# A nanobody against bacterial ribosome-binding factor A

The target was bacterial ribosome-binding factor A: MSIKHERLEGTILKEVSEILSTVIKNPKYGFVTVTDVQVTRDISFANIYVSFLNTKDVKSQDRLEELKRVKGVVRGELAKRLKIRKVPELIFKIDDSIDKGNRIEEILEDLKKTKE

The starting nanobody, numbered sequentially along its chain, was this: EVQLVESGGGLVEAGGSLRLSCVASGLTSSLRYMAWFRQVPGQEREFVSHIIWIIGSTYYADSVKGRFTISRDNAKNAMYLQMNELKPDDTAVYYCAAVRRRKGPLNSPEAYDFWGQGTQVTVSS

Here is the predicted structure of the unmutated complex.
Amino acid sequence: MSIKHERLEGTILKEVSEILSTVIKNPKYGFVTVTDVQVTRDISFANIYVSFLNTKDVKSQDRLEELKRVKGVVRGELAKRLKIRKVPELIFKIDDSIDKGNRIEEILEDLKKTKE
Amino acid sequence: EVQLVESGGGLVEAGGSLRLSCVASGLTSSLRYMAWFRQVPGQEREFVSHIIWIIGSTYYADSVKGRFTISRDNAKNAMYLQMNELKPDDTAVYYCAAVRRRKGPLNSPEAYDFWGQGTQVTVSS
């Protein structure tokens, strides 16, 4: 992958992270973190890997399905922010590699909530 | 082509505080992930904390959560680890690590391409 391609992935990661923070305000889904972006070589698709914090009450798959429903709004906002001719289609995926390492933060937050 | 330099280690009594710094130089503009690891001689490197650089999201190992805080300064290309309420078990060489593209779990040393030389932290009882 070229340096320009990697910079595009980083830009999309930053912009999608900002867009999601403004679009998703439903407490049911908690906080969504974009952990990685991988764009296909022809820029047709962007895999947007996400991690969900505060998942105790809602299954991650259900939260992912709700995120997919706003995909069009997110892509539309991304297109406004990017100055490229081809804006990739967004594919949201759960980032299971972080779940193993960062599950501890979620458990500690749950413990704080249950003890209050 | 990316160079990481840690500083701020030293000797401190249990309950004390230290602040570690990691300054990145070279071709740093595409770094996405940075982390702190620590190592006791004879043991594998242990994950301490990581940060998703461009958005500032942070994650911590259980053993340090609530006591350690990772942060960044984009203008200085610097990452910090504020270590409070230090325990003798925190004694280790602390390493800064970085990578441009994710290639595995971010709490694994194999995920990172660039490493500093380490800074010693010693916590006396």

Every structure and binding outcome here was predicted, and no affinity was measured.

## I52V and Y59F

The first mutant combined I52V and Y59F, both in CDR2, and it ranked lower than the starting design. The binder's Ile52 had rested against the target's Thr35, and Tyr59 against the target's Ile98. One swap removed a methyl group and the other a hydroxyl. The mutant could not be placed reliably on the target, so we could not tell which mattered.

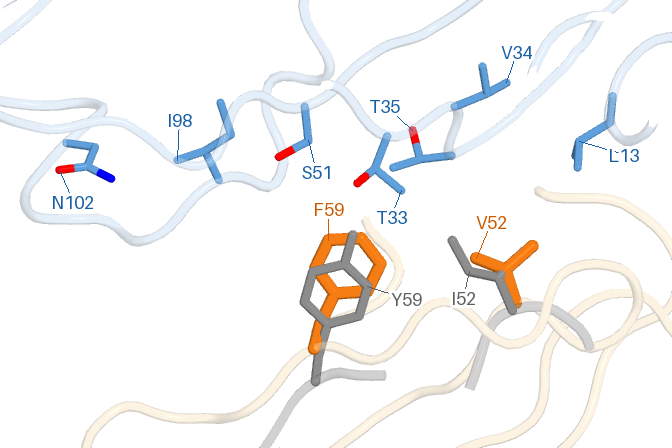
Y59F and I52V near target Thr35 and Ile98, with old side chains in gray, new ones in orange and target residues in blue. Each close-up shows one of several predicted models, with close polar atoms joined by dashes; the text goes by what most predictions agree on, which may be fewer bonds.

## I52A and G104S

With I52A and G104S, predicted affinity decreased. Alanine offered less surface to the target's Thr35 than isoleucine had. Gly104, in CDR3, had made no consistent contact, though replacing a glycine can restrict a loop's shape. Either explanation was plausible, and the modelled complex was too uncertain to decide between them.

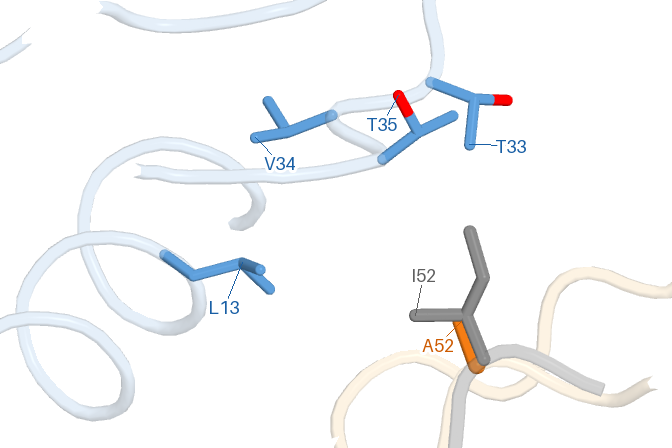
I52A beside target Leu13, Thr33, Val34 and Thr35.

## Y33H and R100Y

Next came Y33H in CDR1 and R100Y in CDR3, which left the ranking essentially unchanged. Tyr33 had hydrogen-bonded to the target's Asp36 and Thr35 backbone, and histidine kept only the backbone bond. Arg100 had just grazed the target's Glu6, while tyrosine found no lasting partner. New contacts may have compensated: the binder's Leu27, Ser30 and Arg101 reached the target's Ile3, Glu6 and Gln38, respectively.

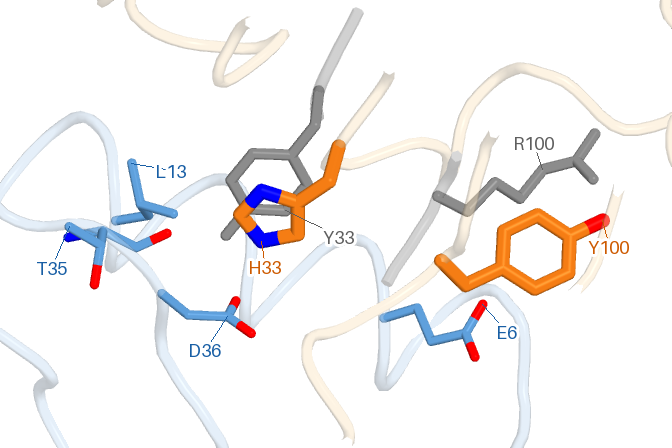
Y33H and R100Y with target Glu6, Thr35 and Asp36.

## S29Q and R101L

The mutant carrying S29Q and R101L was a poorer predicted binder. Ser29, in CDR1, had hydrogen-bonded to the target's Arg7. Arg101, in CDR3, had lain against the target's Glu6 and formed a salt bridge with Glu9. Leucine cannot pair with an acid, which suggested a cause, but no trustworthy structure emerged and the glutamine could also have contributed.

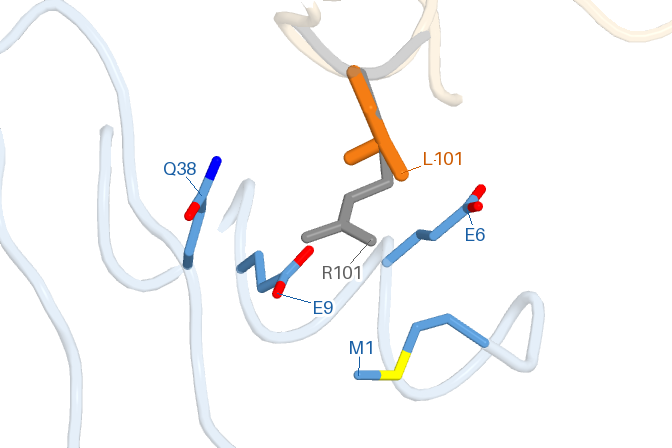
R101L, laid onto the earlier design's pose, near target Glu6 and Glu9.

## S29W and P105Y

When S29W was paired with P105Y, the predicted effect was negative. Large aromatic rings replaced the serine that had bonded to the target's Arg7 and the CDR3 proline that had sat against the target's Ser97. Crowding or a change in loop shape was conceivable, although the binding mode remained unresolved.

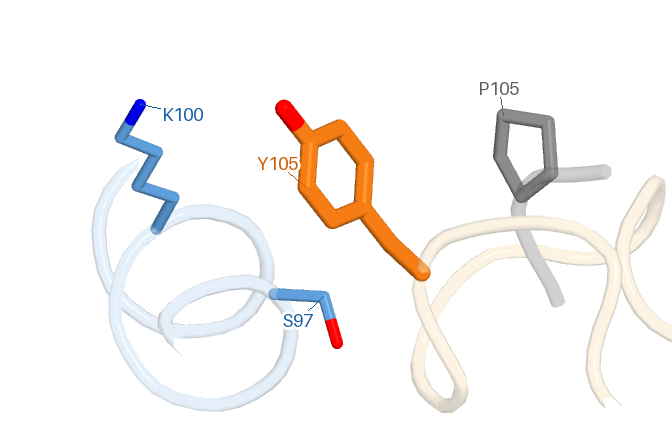
P105Y near target Ser97 and Lys100.

## S57T and L106G

S57T together with L106G underperformed in silico. Ser57, in CDR2, had only brushed the target's Thr33, and Leu106, in CDR3, had no regular partner, so the old contacts did not explain the result. Glycine might have loosened the loop, but we had no dependable model to check.

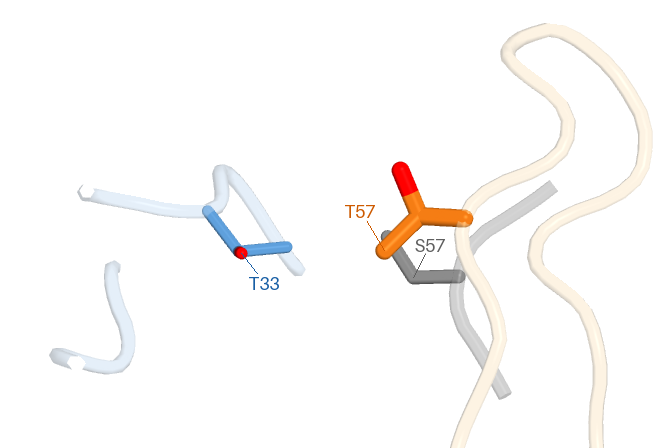
S57T beside target Thr33.

## Y33H and I54V

Combining Y33H with I54V made little difference to predicted affinity. His33 again held the target's Thr35 backbone without bonding to Asp36. In CDR2, Ile54 had covered Gly10, Leu13 and Lys14 on the target's helix, and the shorter valine reached only Leu13 and Lys14. Meanwhile the binder's Arg101 settled against the target's Gln38, and Arg102 gained backbone hydrogen bonds with Asp36 and Gln38, perhaps balancing the losses.

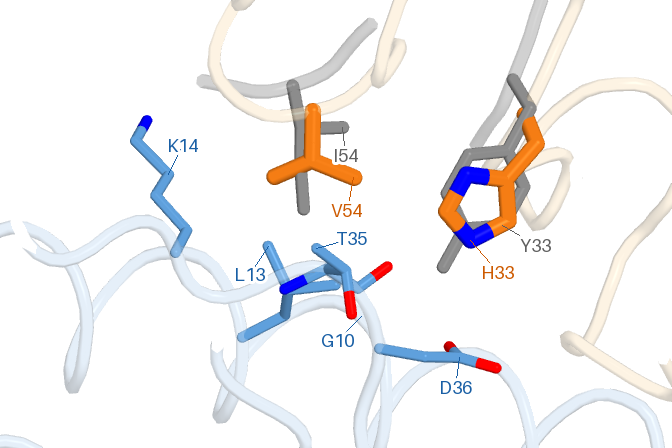
I54V and Y33H with target Gly10, Leu13, Lys14, Thr35 and Asp36.

## I54Y and P105N

For I54Y with P105N, the ranking was lower. Tyrosine brought a bulky ring to the place where isoleucine had fitted against the target's helix. Asparagine removed the rigid proline next to the target's Ser97. Either could have disturbed the fit, and the mutant's position on the target was uncertain.

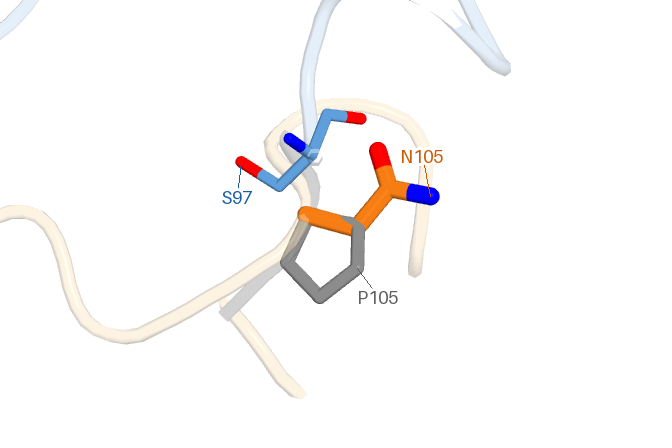
P105N, laid onto the earlier design's pose, beside target Ser97.

## Y33H and Y59F

Then Y33H was joined by Y59F, and predicted affinity increased. Phe59 kept the tyrosine's contact with the target's Ile98 and added Thr33, while His33 held the Thr35 backbone. The binder's Arg101 and Arg102 made the same gains as with Y33H and I54V, though Ser29 lost its bond to the target's Arg7.

Since histidine had accompanied unchanged rankings before, a reasonable inference was that a ring without a hydroxyl suited this partly nonpolar patch. Neither swap was tested alone, however. Both were carried forward in what was now the best design so far.

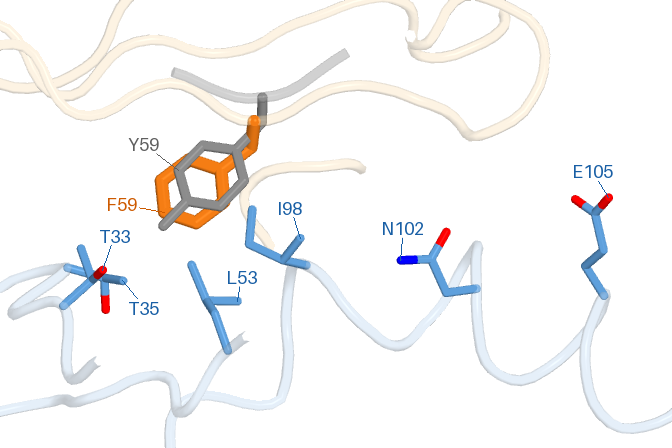
Y59F among target Thr33, Thr35 and Ile98.

## R32K and P105H

On that background, R32K and P105H had a roughly neutral predicted effect. In CDR1, Lys32 preserved the arginine's salt bridges to the target's Glu9 and Asp36 and its hydrogen bond to the Val37 backbone. His105 stayed against the target's Ser97, reached Lys100, and bonded to the backbone of Ser97 and Gly101.

The binder's Arg100 also gained a salt bridge to the target's Glu6, but Arg102 and Leu106 lost backbone hydrogen bonds, and Phe59 left the target's Thr33. The changes seemed to cancel, and neither swap was kept.

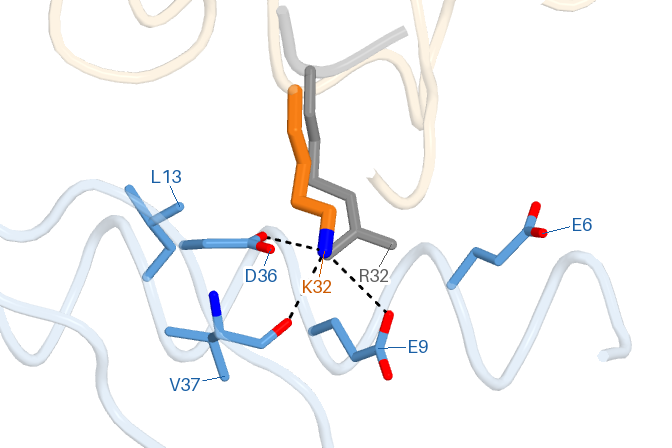
R32K with target Glu9, Asp36 and Val37.

## R32S and H33Y

With R32S and the reversal H33Y, predicted affinity decreased sharply. Arg32 had bridged the target's Glu9 and Asp36, and serine had neither the charge nor the reach to do so. Because lysine had been tolerated, losing the positive charge was a likely cause. Still, His33 and its bond to the target's Thr35 backbone were altered too, and no credible complex was found.

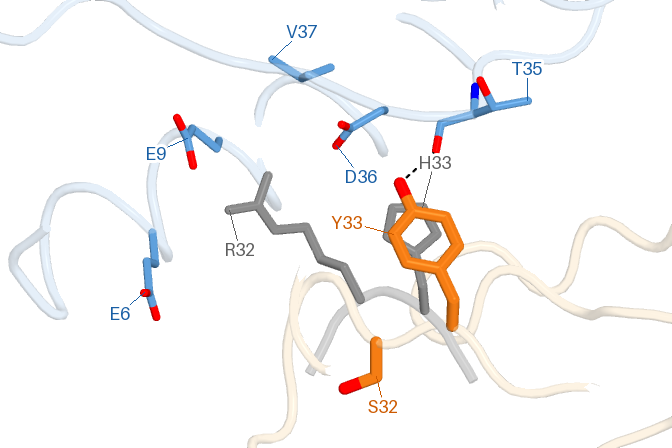
H33Y and R32S near target Glu9, Thr35, Asp36 and Val37.

## R102S and N107E

Two CDR3 swaps, R102S and N107E, gave a poorer predicted binder. Ser102 stayed in touch with the target's Asp36 but lost the arginine's salt bridge to Asp95 and its backbone bond with Gln38. Asn107 had bonded to the backbone of the target's Ser97 and Ile98, whereas glutamate merely leaned on Lys100. The binder's Arg32 also let go of the target's Val37 backbone. Making the loop more negative near these target acids probably hurt, though the swaps could not be separated.

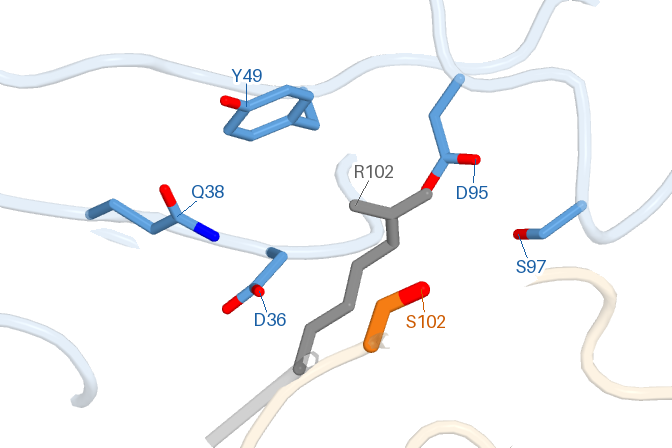
R102S near target Asp36, Gln38 and Asp95.

## I52V and R100N

The mutant with I52V and R100N outperformed the best design so far by a wide margin in silico. Val52 kept the isoleucine's contact with the target's Thr35 and added Leu13. Asn100, like the arginine, hardly met the target's Glu6. The binder's Arg32 now reached Leu13, Phe59 reached Thr35, and His33 traded the Thr35 backbone for Asp36, while Arg101 and Arg102 each gave up a contact.

The smaller valine may have let the surfaces settle together, but the contacts did not fully explain so large a gain. I52V had also appeared in the lower-ranked first mutant, so its partners evidently mattered. Both swaps were carried forward.

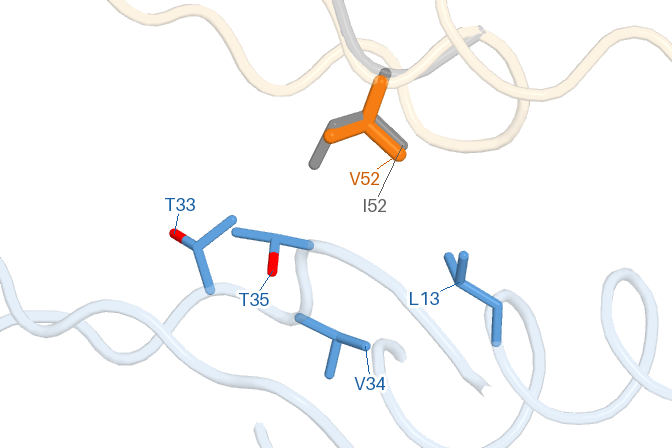
I52V beside target Leu13, Thr33, Val34 and Thr35.

## F59Y and L106G

F59Y and L106G together ranked far lower than the best design so far. Phe59 had been nestled among the target's Thr33, Thr35, Ser51 and Ile98. By now Leu106 also lay against Ile98 and made a backbone hydrogen bond with Ser97. Adding a hydroxyl while removing the leucine side chain may have spoiled this shared patch, but the prediction gave no reliable arrangement to inspect.

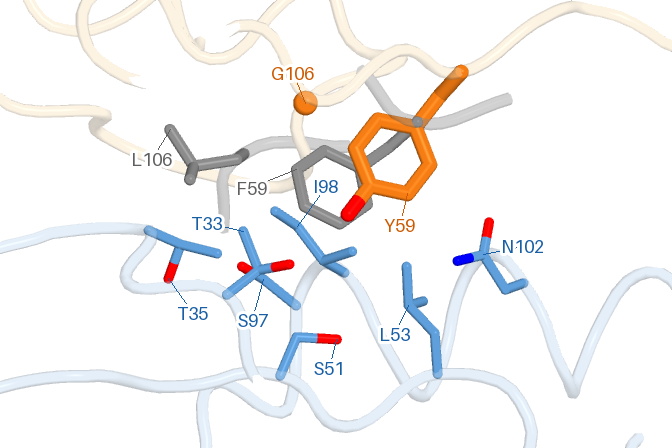
F59Y and L106G near target Thr33, Thr35, Ser51, Ser97 and Ile98.

## I55L and F59Y

For I55L with F59Y, the predicted effect was negative. Leu55, in CDR2, kept the isoleucine's contacts with the target's Leu13 and Ser17 and added Lys14. Tyr59 stayed against the target's Thr35 and Ile98, but it lost Ser51 and hydrogen-bonded to Thr33 instead of packing against it. A new hydrogen bond, then, did not guarantee a gain. The result fitted a preference for phenylalanine, without clearing the leucine.

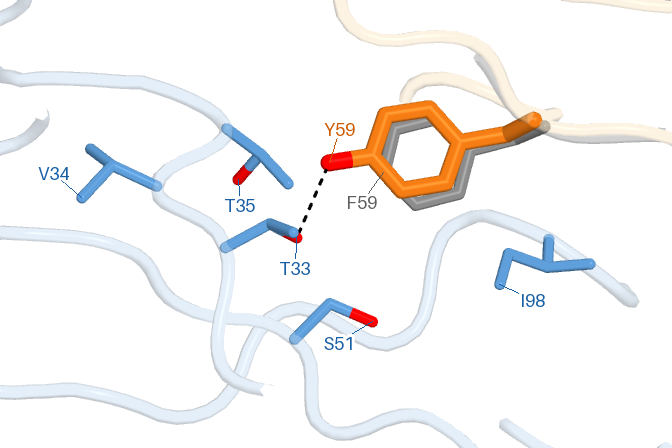
F59Y among target Thr33, Thr35, Ser51 and Ile98.

## S30A and R32K

Two CDR1 swaps, S30A and R32K, yielded a better predicted binder. Ser30 had only skimmed the target's helix, whereas alanine sat against Ile3 and Glu6. Lys32 retained the salt bridges to the target's Glu9 and Asp36 and the bond to the Val37 backbone, and it packed against Glu9 and Gly10 in place of Leu13. The binder's Asn100 also met Glu6, and Arg101 bonded to the target's Val39 backbone.

A snugger fit along the helix was a plausible explanation, though neither swap could take sole credit. This mutant became the best design so far.

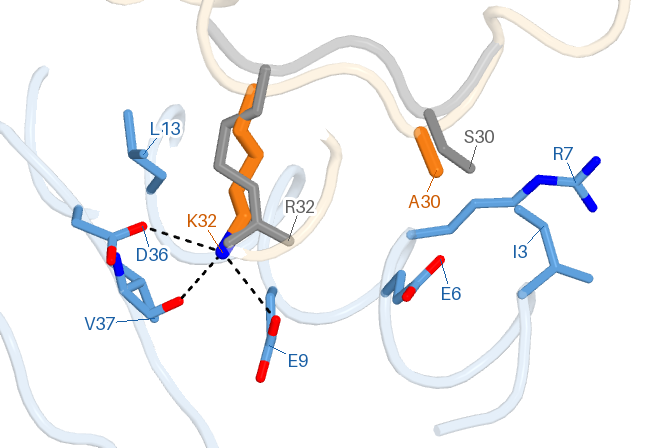
R32K and S30A with target Ile3, Glu6, Glu9, Asp36 and Val37.

## V52W and F59L

With V52W and F59L, the mutant underperformed severely in silico. Val52 had fitted against the target's Leu13 and Thr35, where tryptophan was probably too large. Leucine lacked the flat ring that Phe59 had laid against the target's Thr35, Ser51 and Ile98. The docking was too uncertain to confirm either idea.

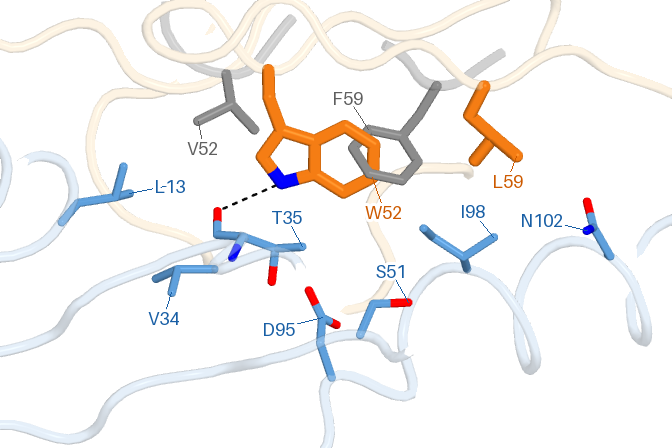
V52W and F59L near target Leu13, Thr35, Ser51 and Ile98.

## The design and its target

The best design overall carried S30A, R32K, Y33H, I52V, Y59F and R100N. It ranked far higher than the start, and its interface was predicted with confidence.

Its sequence was: EVQLVESGGGLVEAGGSLRLSCVASGLTSALKHMAWFRQVPGQEREFVSHIVWIIGSTFYADSVKGRFTISRDNAKNAMYLQMNELKPDDTAVYYCAAVNRRKGPLNSPEAYDFWGQGTQVTVSS

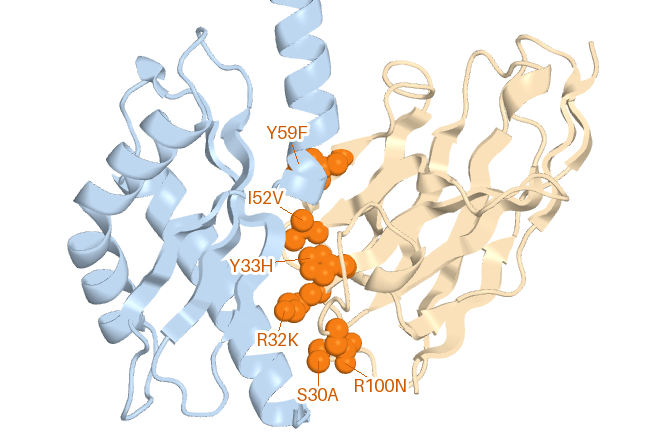
The whole final complex, with the target in pale blue, the binder in pale orange and side chains that differ from the start as orange spheres.

So what did this target want? The predictions favored positive charge facing its acids: lysine or arginine at binder position 32 between Glu9 and Asp36, Arg101 at Glu9, and Arg102 at Asp36 and Asp95. Position 100 did not need a charge, and asparagine there hydrogen-bonded to the target's Glu6. Further hydrogen bonds ran from the binder's Ser29 to Arg7, His33 to Asp36, and Asn107 to the Ser97 backbone.

They also favored closely fitted nonpolar side chains. The binder's Ala30 lay against Ile3 and Glu6, while Val52, Ile54 and Ile55 gathered around the target's Leu13. The binder's Phe59 and Leu106 shared the target's Ile98, with Pro105 beside Ser97.

The predictions argued against neutralizing binder positions 32, 101 or 102, placing large aromatics at 29, 52 or 54, returning the hydroxyl to 59, or putting glycine at 106. Because every mutant carried two swaps, these were lessons about combinations, and each was best rechecked whenever its neighbors changed.